How can an antibody grip a surface where hydrophobic side chains lie among lysines and arginines? It has to cover the greasy patch while leaving the charges hydrated or paired. This is the problem posed by a site of helices and loops on the bacterial small ribosomal subunit protein bS18.

Target sequence: MANYYRKRVSPIKPGDPIDYKDVELLKKYITERGKIMPRRITGLTSKQQRDLTKSIKRARLVALLPYVNKES

Starting antibody Fv: VH: EVQLVQSGAEVKKPGASVKVSCKASGYTFTDYSMHWVRQAPGQGLEWIGGILPGEGITYYRRKFQGRVTMTADTSTSTVYMELSSLRSEDTAVYYCARILQGPDGSYQPFGYWGQGTLVTVSS VL: DVQVTQSPSSLSASVGDRVTITCRSSQSLLDIFGRNRLSWYLHKPGKAPQLLIYDASNRYSGVPDRFSGSGSGTDFTLTISSLQPEDFATYYCLQESSGSWTFGQGTKVEIK

Structure prediction before any mutation:
Amino acid sequence: MANYYRKRVSPIKPGDPIDYKDVELLKKYITERGKIMPRRITGLTSKQQRDLTKSIKRARLVALLPYVNKES
Amino acid sequence: EVQLVQSGAEVKKPGASVKVSCKASGYTFTDYSMHWVRQAPGQGLEWIGGILPGEGITYYRRKFQGRVTMTADTSTSTVYMELSSLRSEDTAVYYCARILQGPDGSYQPFGYWGQGTLVTVSS
Amino acid sequence: DVQVTQSPSSLSASVGDRVTITCRSSQSLLDIFGRNRLSWYLHKPGKAPQLLIYDASNRYSGVPDRFSGSGSGTDFTLTISSLQPEDFATYYCLQESSGSWTFGQGTKVEIK
């Protein structure tokens, strides 16, 4: 059994919309490098994860969130 | 190096549509959004909207919603902007521009621009 | 929508002059990461716009050091410390907050 320490304490209520303008919420689900966290880490439902991913990508389009930082 | 090459000038009548292309090279096309900005004669710069090519996610300025459609063809690294129901005030130079932070994390809003496409709408 | 207003709309200046252009936003442009989401562009007829300053004060690569940006929140300034012949152009600020992109109306810098 793997011990898992959860960083997030603000779950998304089922049925609640994930607003691309809600930068405070969305930034909790991206890493320091700007990557979208995988579902196994977020603990979201499949639908929530898809909606989150779409909202993060739309927020990036309008410069509300950063794109992924590449090492180099 | 990054290059954005646009299609040639267009002359259209009121009520028609125009489709302008922007072919990208020198970077991973699906990693960055592409945006469209126009300038009408004697006017300032005006943002129209943008597209994230890999996902097909678009965002249009409210003024243009219902008249503009942006699409992307990842096989040719080309973005298209189509503007319908043209009026004389749509006469402008249309630019594609790449915006957002670069792959190294630096922020470069509209750091790369196409050469511009003149669209003339006249009777 | 966020509105941005430039001042002045135009000015006449000579080579060597110090030029100051202001941009005022109807809302704060400071984002939650502490960045001021404002940039400055130079635009000459027949050419694509050129980025000068991003994040209010950062000079884009290859931009001469006579160009500087300052300000925070709602009030921003572009300064050209010693105007050169190639600097006669129209200058625009651009805001990128509230989920959209808005240019100022432009400031035309003309030869006196």

H: and L: mark the binder's heavy and light chains, each numbered sequentially, and target residues have no prefix. All structures and binding effects here are computed, and none has been tested experimentally.

## Variant 1

H:L52->D replaces a CDR-H2 leucine that rests against K57. Per the model, it probably leaves affinity about the same. The aspartate hydrogen-bonds to Y67, and L:W101 gains a hydrogen bond to the V62 backbone, perhaps offsetting the lost packing. The starting design remains the running best.

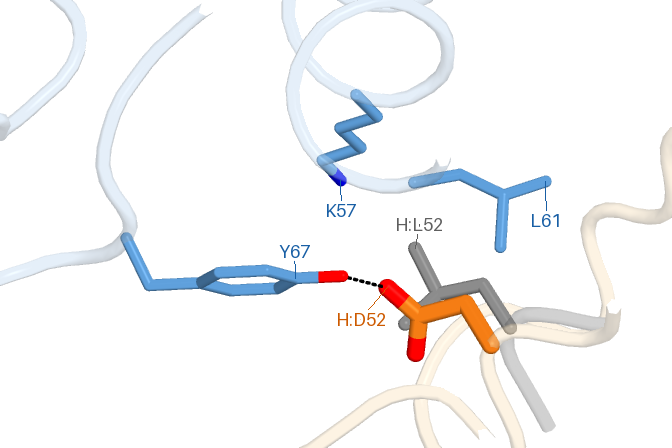
H:L52->D, with the old side chain gray, the new one orange, and target residues K57, L61 and Y67 blue. Only one of the repeated predictions is pictured each time, with dashes for its possible hydrogen bonds; the text follows the consensus of the predictions, so the two can differ.

## Variant 2

H:G50->I puts a branched side chain on a CDR-H2 glycine that grazes L61. Adding it should make binding weaker. The model cannot place this variant reliably, so crowding is only a plausible explanation.

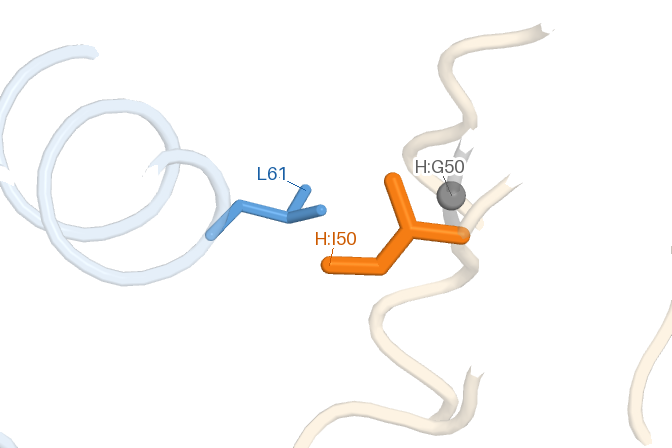
H:G50->I beside target L61.

## Variant 3

H:G50->L tries leucine at the same glycine near L61. It too is predicted to disfavor binding, with no dependable pose. Moving the branch farther from the backbone does not help, which suggests that bulk is the trouble.

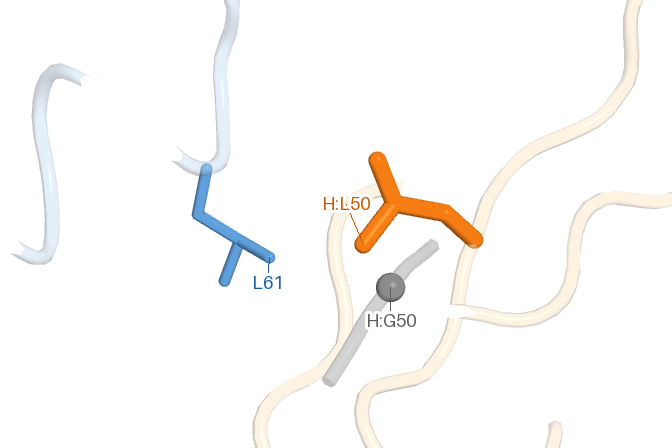
H:G50->L beside target L61.

## Variant 4

H:L52->W/L:G99->N enlarges both the leucine against K57 and a CDR-L3 glycine that brushes V62 and L64. Per the model, the pair probably lowers affinity sharply. Either residue might crowd the interface, but no reliable pose emerges and their effects cannot be separated.

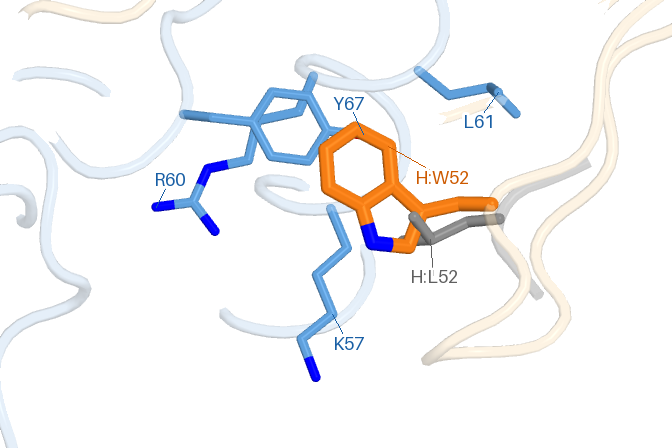
H:L52->W laid onto the earlier pose, with target K57, R60, L61 and Y67.

## Variant 5

H:G105->E/L:Y60->A changes a CDR-H3 glycine that skims N69 and a CDR-L2 tyrosine with no lasting target contact. Together they are expected to tighten binding, and this becomes the running best.

The glutamate only grazes V68 and K70, and the alanine makes no regular contact. The pose shifts, however: H:L52 meets L61, L:I32 meets P66 and L:F33 meets E32, while packing is lost between H:H35 and L61 and between H:E55 and K57. The gain may come from this resettling, and neither mutation can be credited alone.

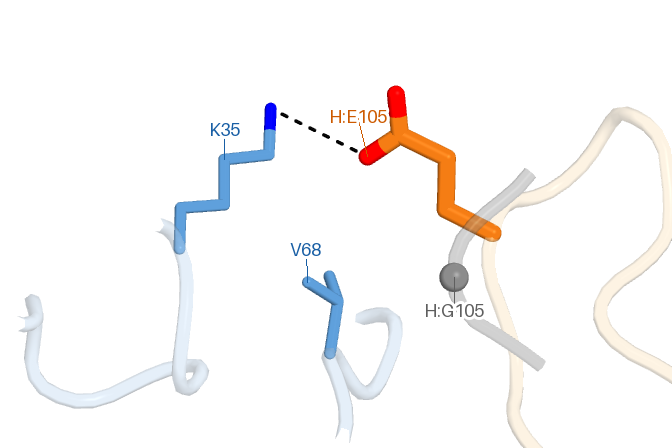
H:G105->E with target K35 and V68, the old binder laid onto the new pose.

## Variant 6

H:G50->T offers a smaller, polar branch at the glycine, which still grazes L61. It strongly disfavors binding in the model, leaving no trustworthy pose. With isoleucine, leucine and threonine all losing, this position probably has little room for a side chain.

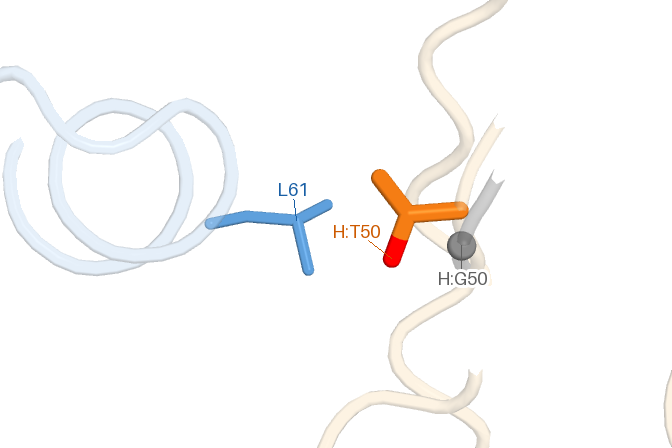
H:G50->T beside target L61.

## Variant 7

H:L52->Q/H:Q101->F replaces the leucine now against K57 and L61, and a CDR-H3 glutamine at the edge of Y67 and V68. The model suggests that the pair lowers affinity. The pose is too uncertain to show which mutation is responsible.

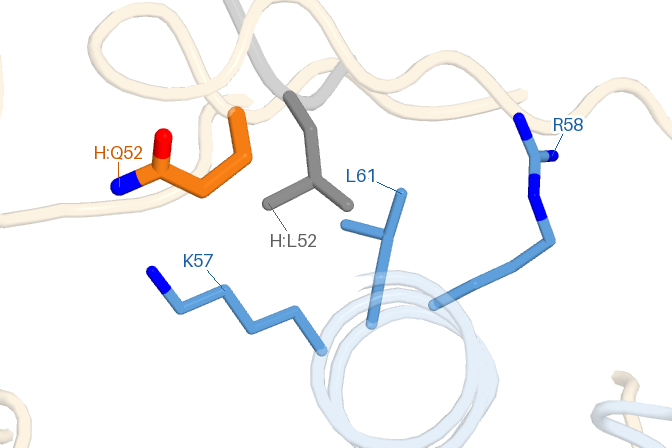
H:L52->Q with target K57, R58 and L61.

## Variant 8

H:L52->D returns, this time removing packing against both K57 and L61. Predicted binding is little different, so the leucine stays. Aspartate only brushes those residues, but H:S33 gains a hydrogen bond to Y67 and H:E55 again lies against K57. Neighbors seem able to compensate for the leucine.

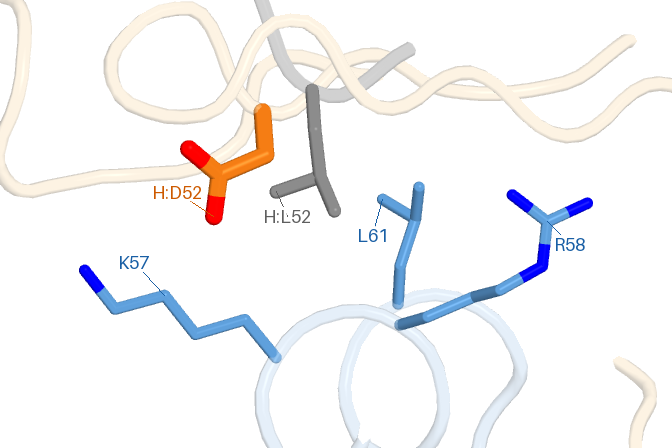
H:L52->D with target K57, R58 and L61.

## Variant 9

L:E96->Y swaps a CDR-L3 glutamate in light contact with A63 for an aromatic residue. The mutation is predicted to disfavor binding. The ring may fit poorly in this version of the interface, though there is no reliable pose to check.

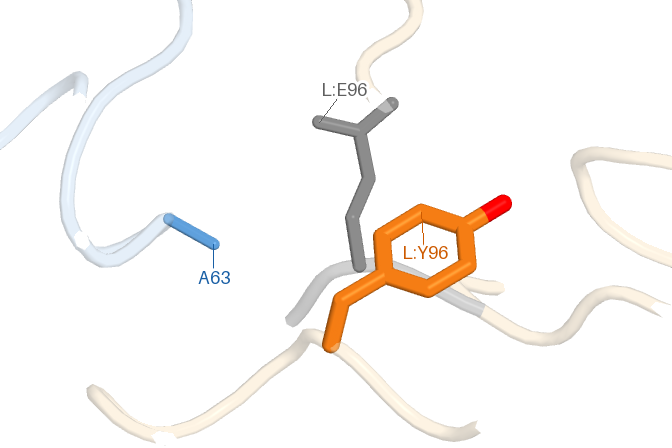
L:E96->Y beside target A63.

## Variant 10

H:Y59->V shrinks a CDR-H2 tyrosine that lies against L61 and V62. Per the model, it probably boosts affinity greatly, and the variant becomes the running best.

The pose shifts, and valine contacts Y20 and R58 as well as L61 and V62. H:H35 regains its packing with L61 and hydrogen-bonds to its backbone, while framework H:W47 reaches V62. H:L52 lets go of K57 and L61, and L:I32 of P66. A compact hydrophobic residue apparently lets the surrounding surface seat better, so a smaller side chain can touch more of the target.

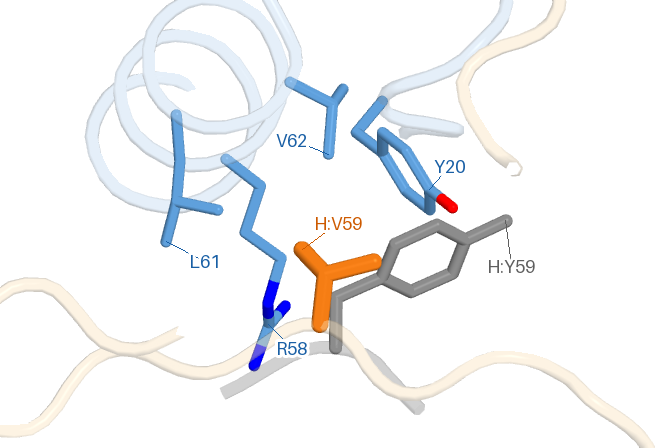
H:Y59->V with target Y20, R58, L61 and V62, the old binder laid onto the new pose.

## Variant 11

H:Q101->W/L:R35->W replaces the glutamine, now against Y67, and a CDR-L1 arginine that hydrogen-bonds to the A63 backbone. Adding both should weaken binding.

H:W101 covers L65, P66 and Y67, and L:W35 leans on K70, but the arginine's hydrogen bond is gone and L:I32 loses E24. The added aromatic surface may not repay those losses.

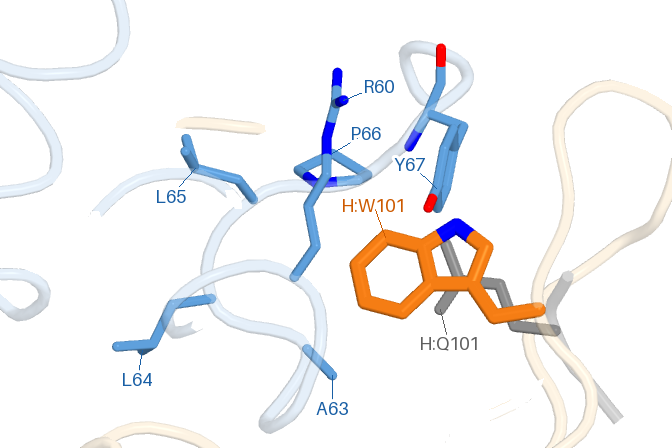
H:Q101->W with target R60, A63, L64, L65, P66 and Y67.

## Variant 12

L:I32->E/L:R37->Y alters two CDR-L1 residues: an isoleucine against V23, E24 and K27, and another arginine bonded to the A63 backbone. The pair is computed to disfavor binding heavily, and no convincing pose remains. Placing a carboxylate near V23 and E24 could be costly, as could removing the arginine's hydrogen bond.

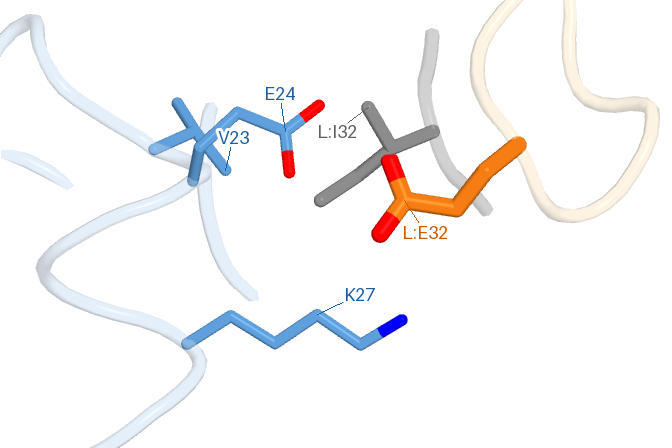
L:I32->E laid onto the earlier pose, with target V23, E24 and K27.

## Variant 13

H:E105->G reverts the glutamate, which now has no persistent target contact. Per the model, affinity probably changes little. Glycine skims Y67 and V68, and H:L52 recovers K57 and L61. The glutamate side chain seems dispensable here, though the running best keeps it.

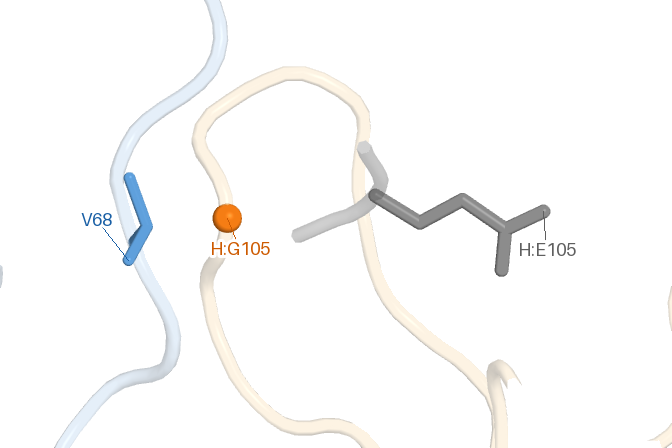
H:E105->G with target V68, the old binder laid onto the new pose.

## Variant 14

H:S106->I changes a CDR-H3 serine that does not consistently reach the target. Binding should be much the same. Isoleucine makes no lasting contact either, so its hydrophobic surface probably goes unused, and the serine stays.

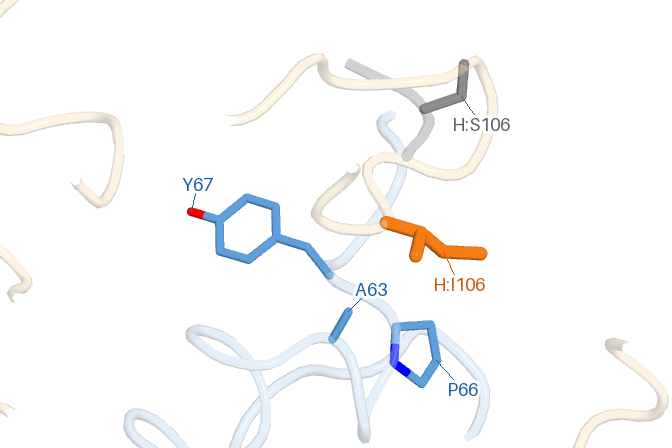
H:S106->I with target A63, P66 and Y67, the old binder laid onto the new pose.

## Variant 15

H:P103->Y replaces a CDR-H3 proline resting on Y67. Its predicted influence on binding is about neutral, so it is not kept. Tyrosine also rests on Y67, apparently doing the same job, and H:L52 regains K57 and L61 without evident benefit.

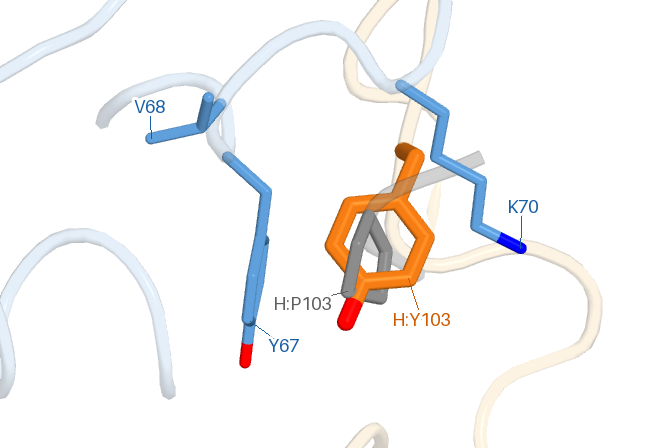
H:P103->Y with target Y67, V68 and K70, the old binder laid onto the new pose.

## Variant 16

H:D31->E/L:E96->Y lengthens a CDR-H1 aspartate that now only grazes Y67 and K70, and revisits the glutamate bordering V62, A63 and L64. Per the model, the pair probably boosts affinity, and both mutations are kept.

H:E31 forms a salt bridge with K70, plausibly through its longer reach, while L:Y96 only brushes the same neighbors as before. New hydrogen bonds join H:S33 to the L61 backbone, the H:G102 backbone to Y67, and the backbones of H:E105 and Y67. L:F33 loses P66. The tyrosine fares worse alone in variant 9, but that design also lacks H:V59, so its contribution here is unresolved.

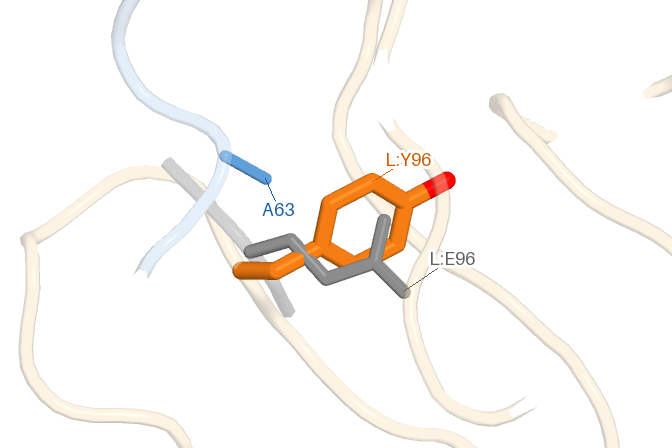
L:E96->Y beside target A63.

## What the predictions favor

The overall best is variant 16, which carries H:D31->E/H:Y59->V/H:G105->E/L:Y60->A/L:E96->Y and is predicted to bind far better than the start, with a confidently modeled interface.

Final sequence: VH: EVQLVQSGAEVKKPGASVKVSCKASGYTFTEYSMHWVRQAPGQGLEWIGGILPGEGITVYRRKFQGRVTMTADTSTSTVYMELSSLRSEDTAVYYCARILQGPDESYQPFGYWGQGTLVTVSS VL: DVQVTQSPSSLSASVGDRVTITCRSSQSLLDIFGRNRLSWYLHKPGKAPQLLIYDASNRASGVPDRFSGSGSGTDFTLTISSLQPEDFATYYCLQYSSGSWTFGQGTKVEIK

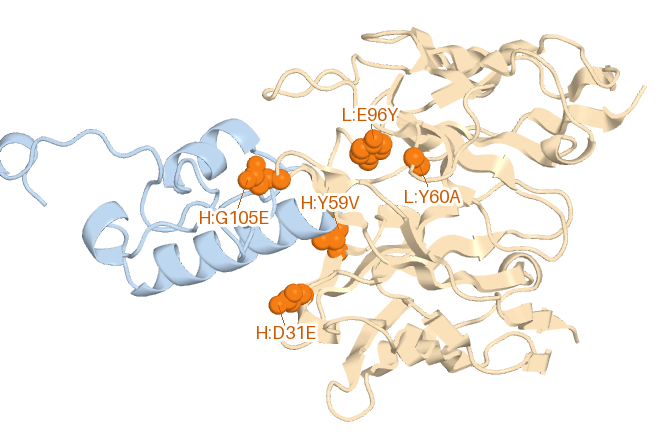
The final complex, with the target pale blue, the binder pale orange and side chains that differ from the start as orange spheres.

The predictions favor a close hydrophobic fit around L61 and V62. Compact H:V59 is the only gain traced to a single mutation, and H:W47 and L:W101 join it against V62. Further packing comes from aliphatic L:I32 on V23 and E24, aromatic L:F33 on K27 and L65, and H:Y107 on R60, A63, P66 and Y67.

They also favor hydrogen-bond donors for the target's exposed backbone: H:S33 and H:H35 for L61, L:W101 for V62 and L:R37 for A63. The CDR-H3 backbone holds Y67, while acidic H:E31 and H:E55 pair with K70 and K57.

Aspartate at H:52, glycine at H:105, isoleucine at H:106 and tyrosine at H:103 are tolerated without clear gain. The predictions argue against branched side chains in place of H:G50. Less certainly, since the evidence comes from paired mutations, they also discourage aromatics at H:Q101, L:R35 or L:R37, an acid at L:I32, and enlarging H:L52 and L:G99 together.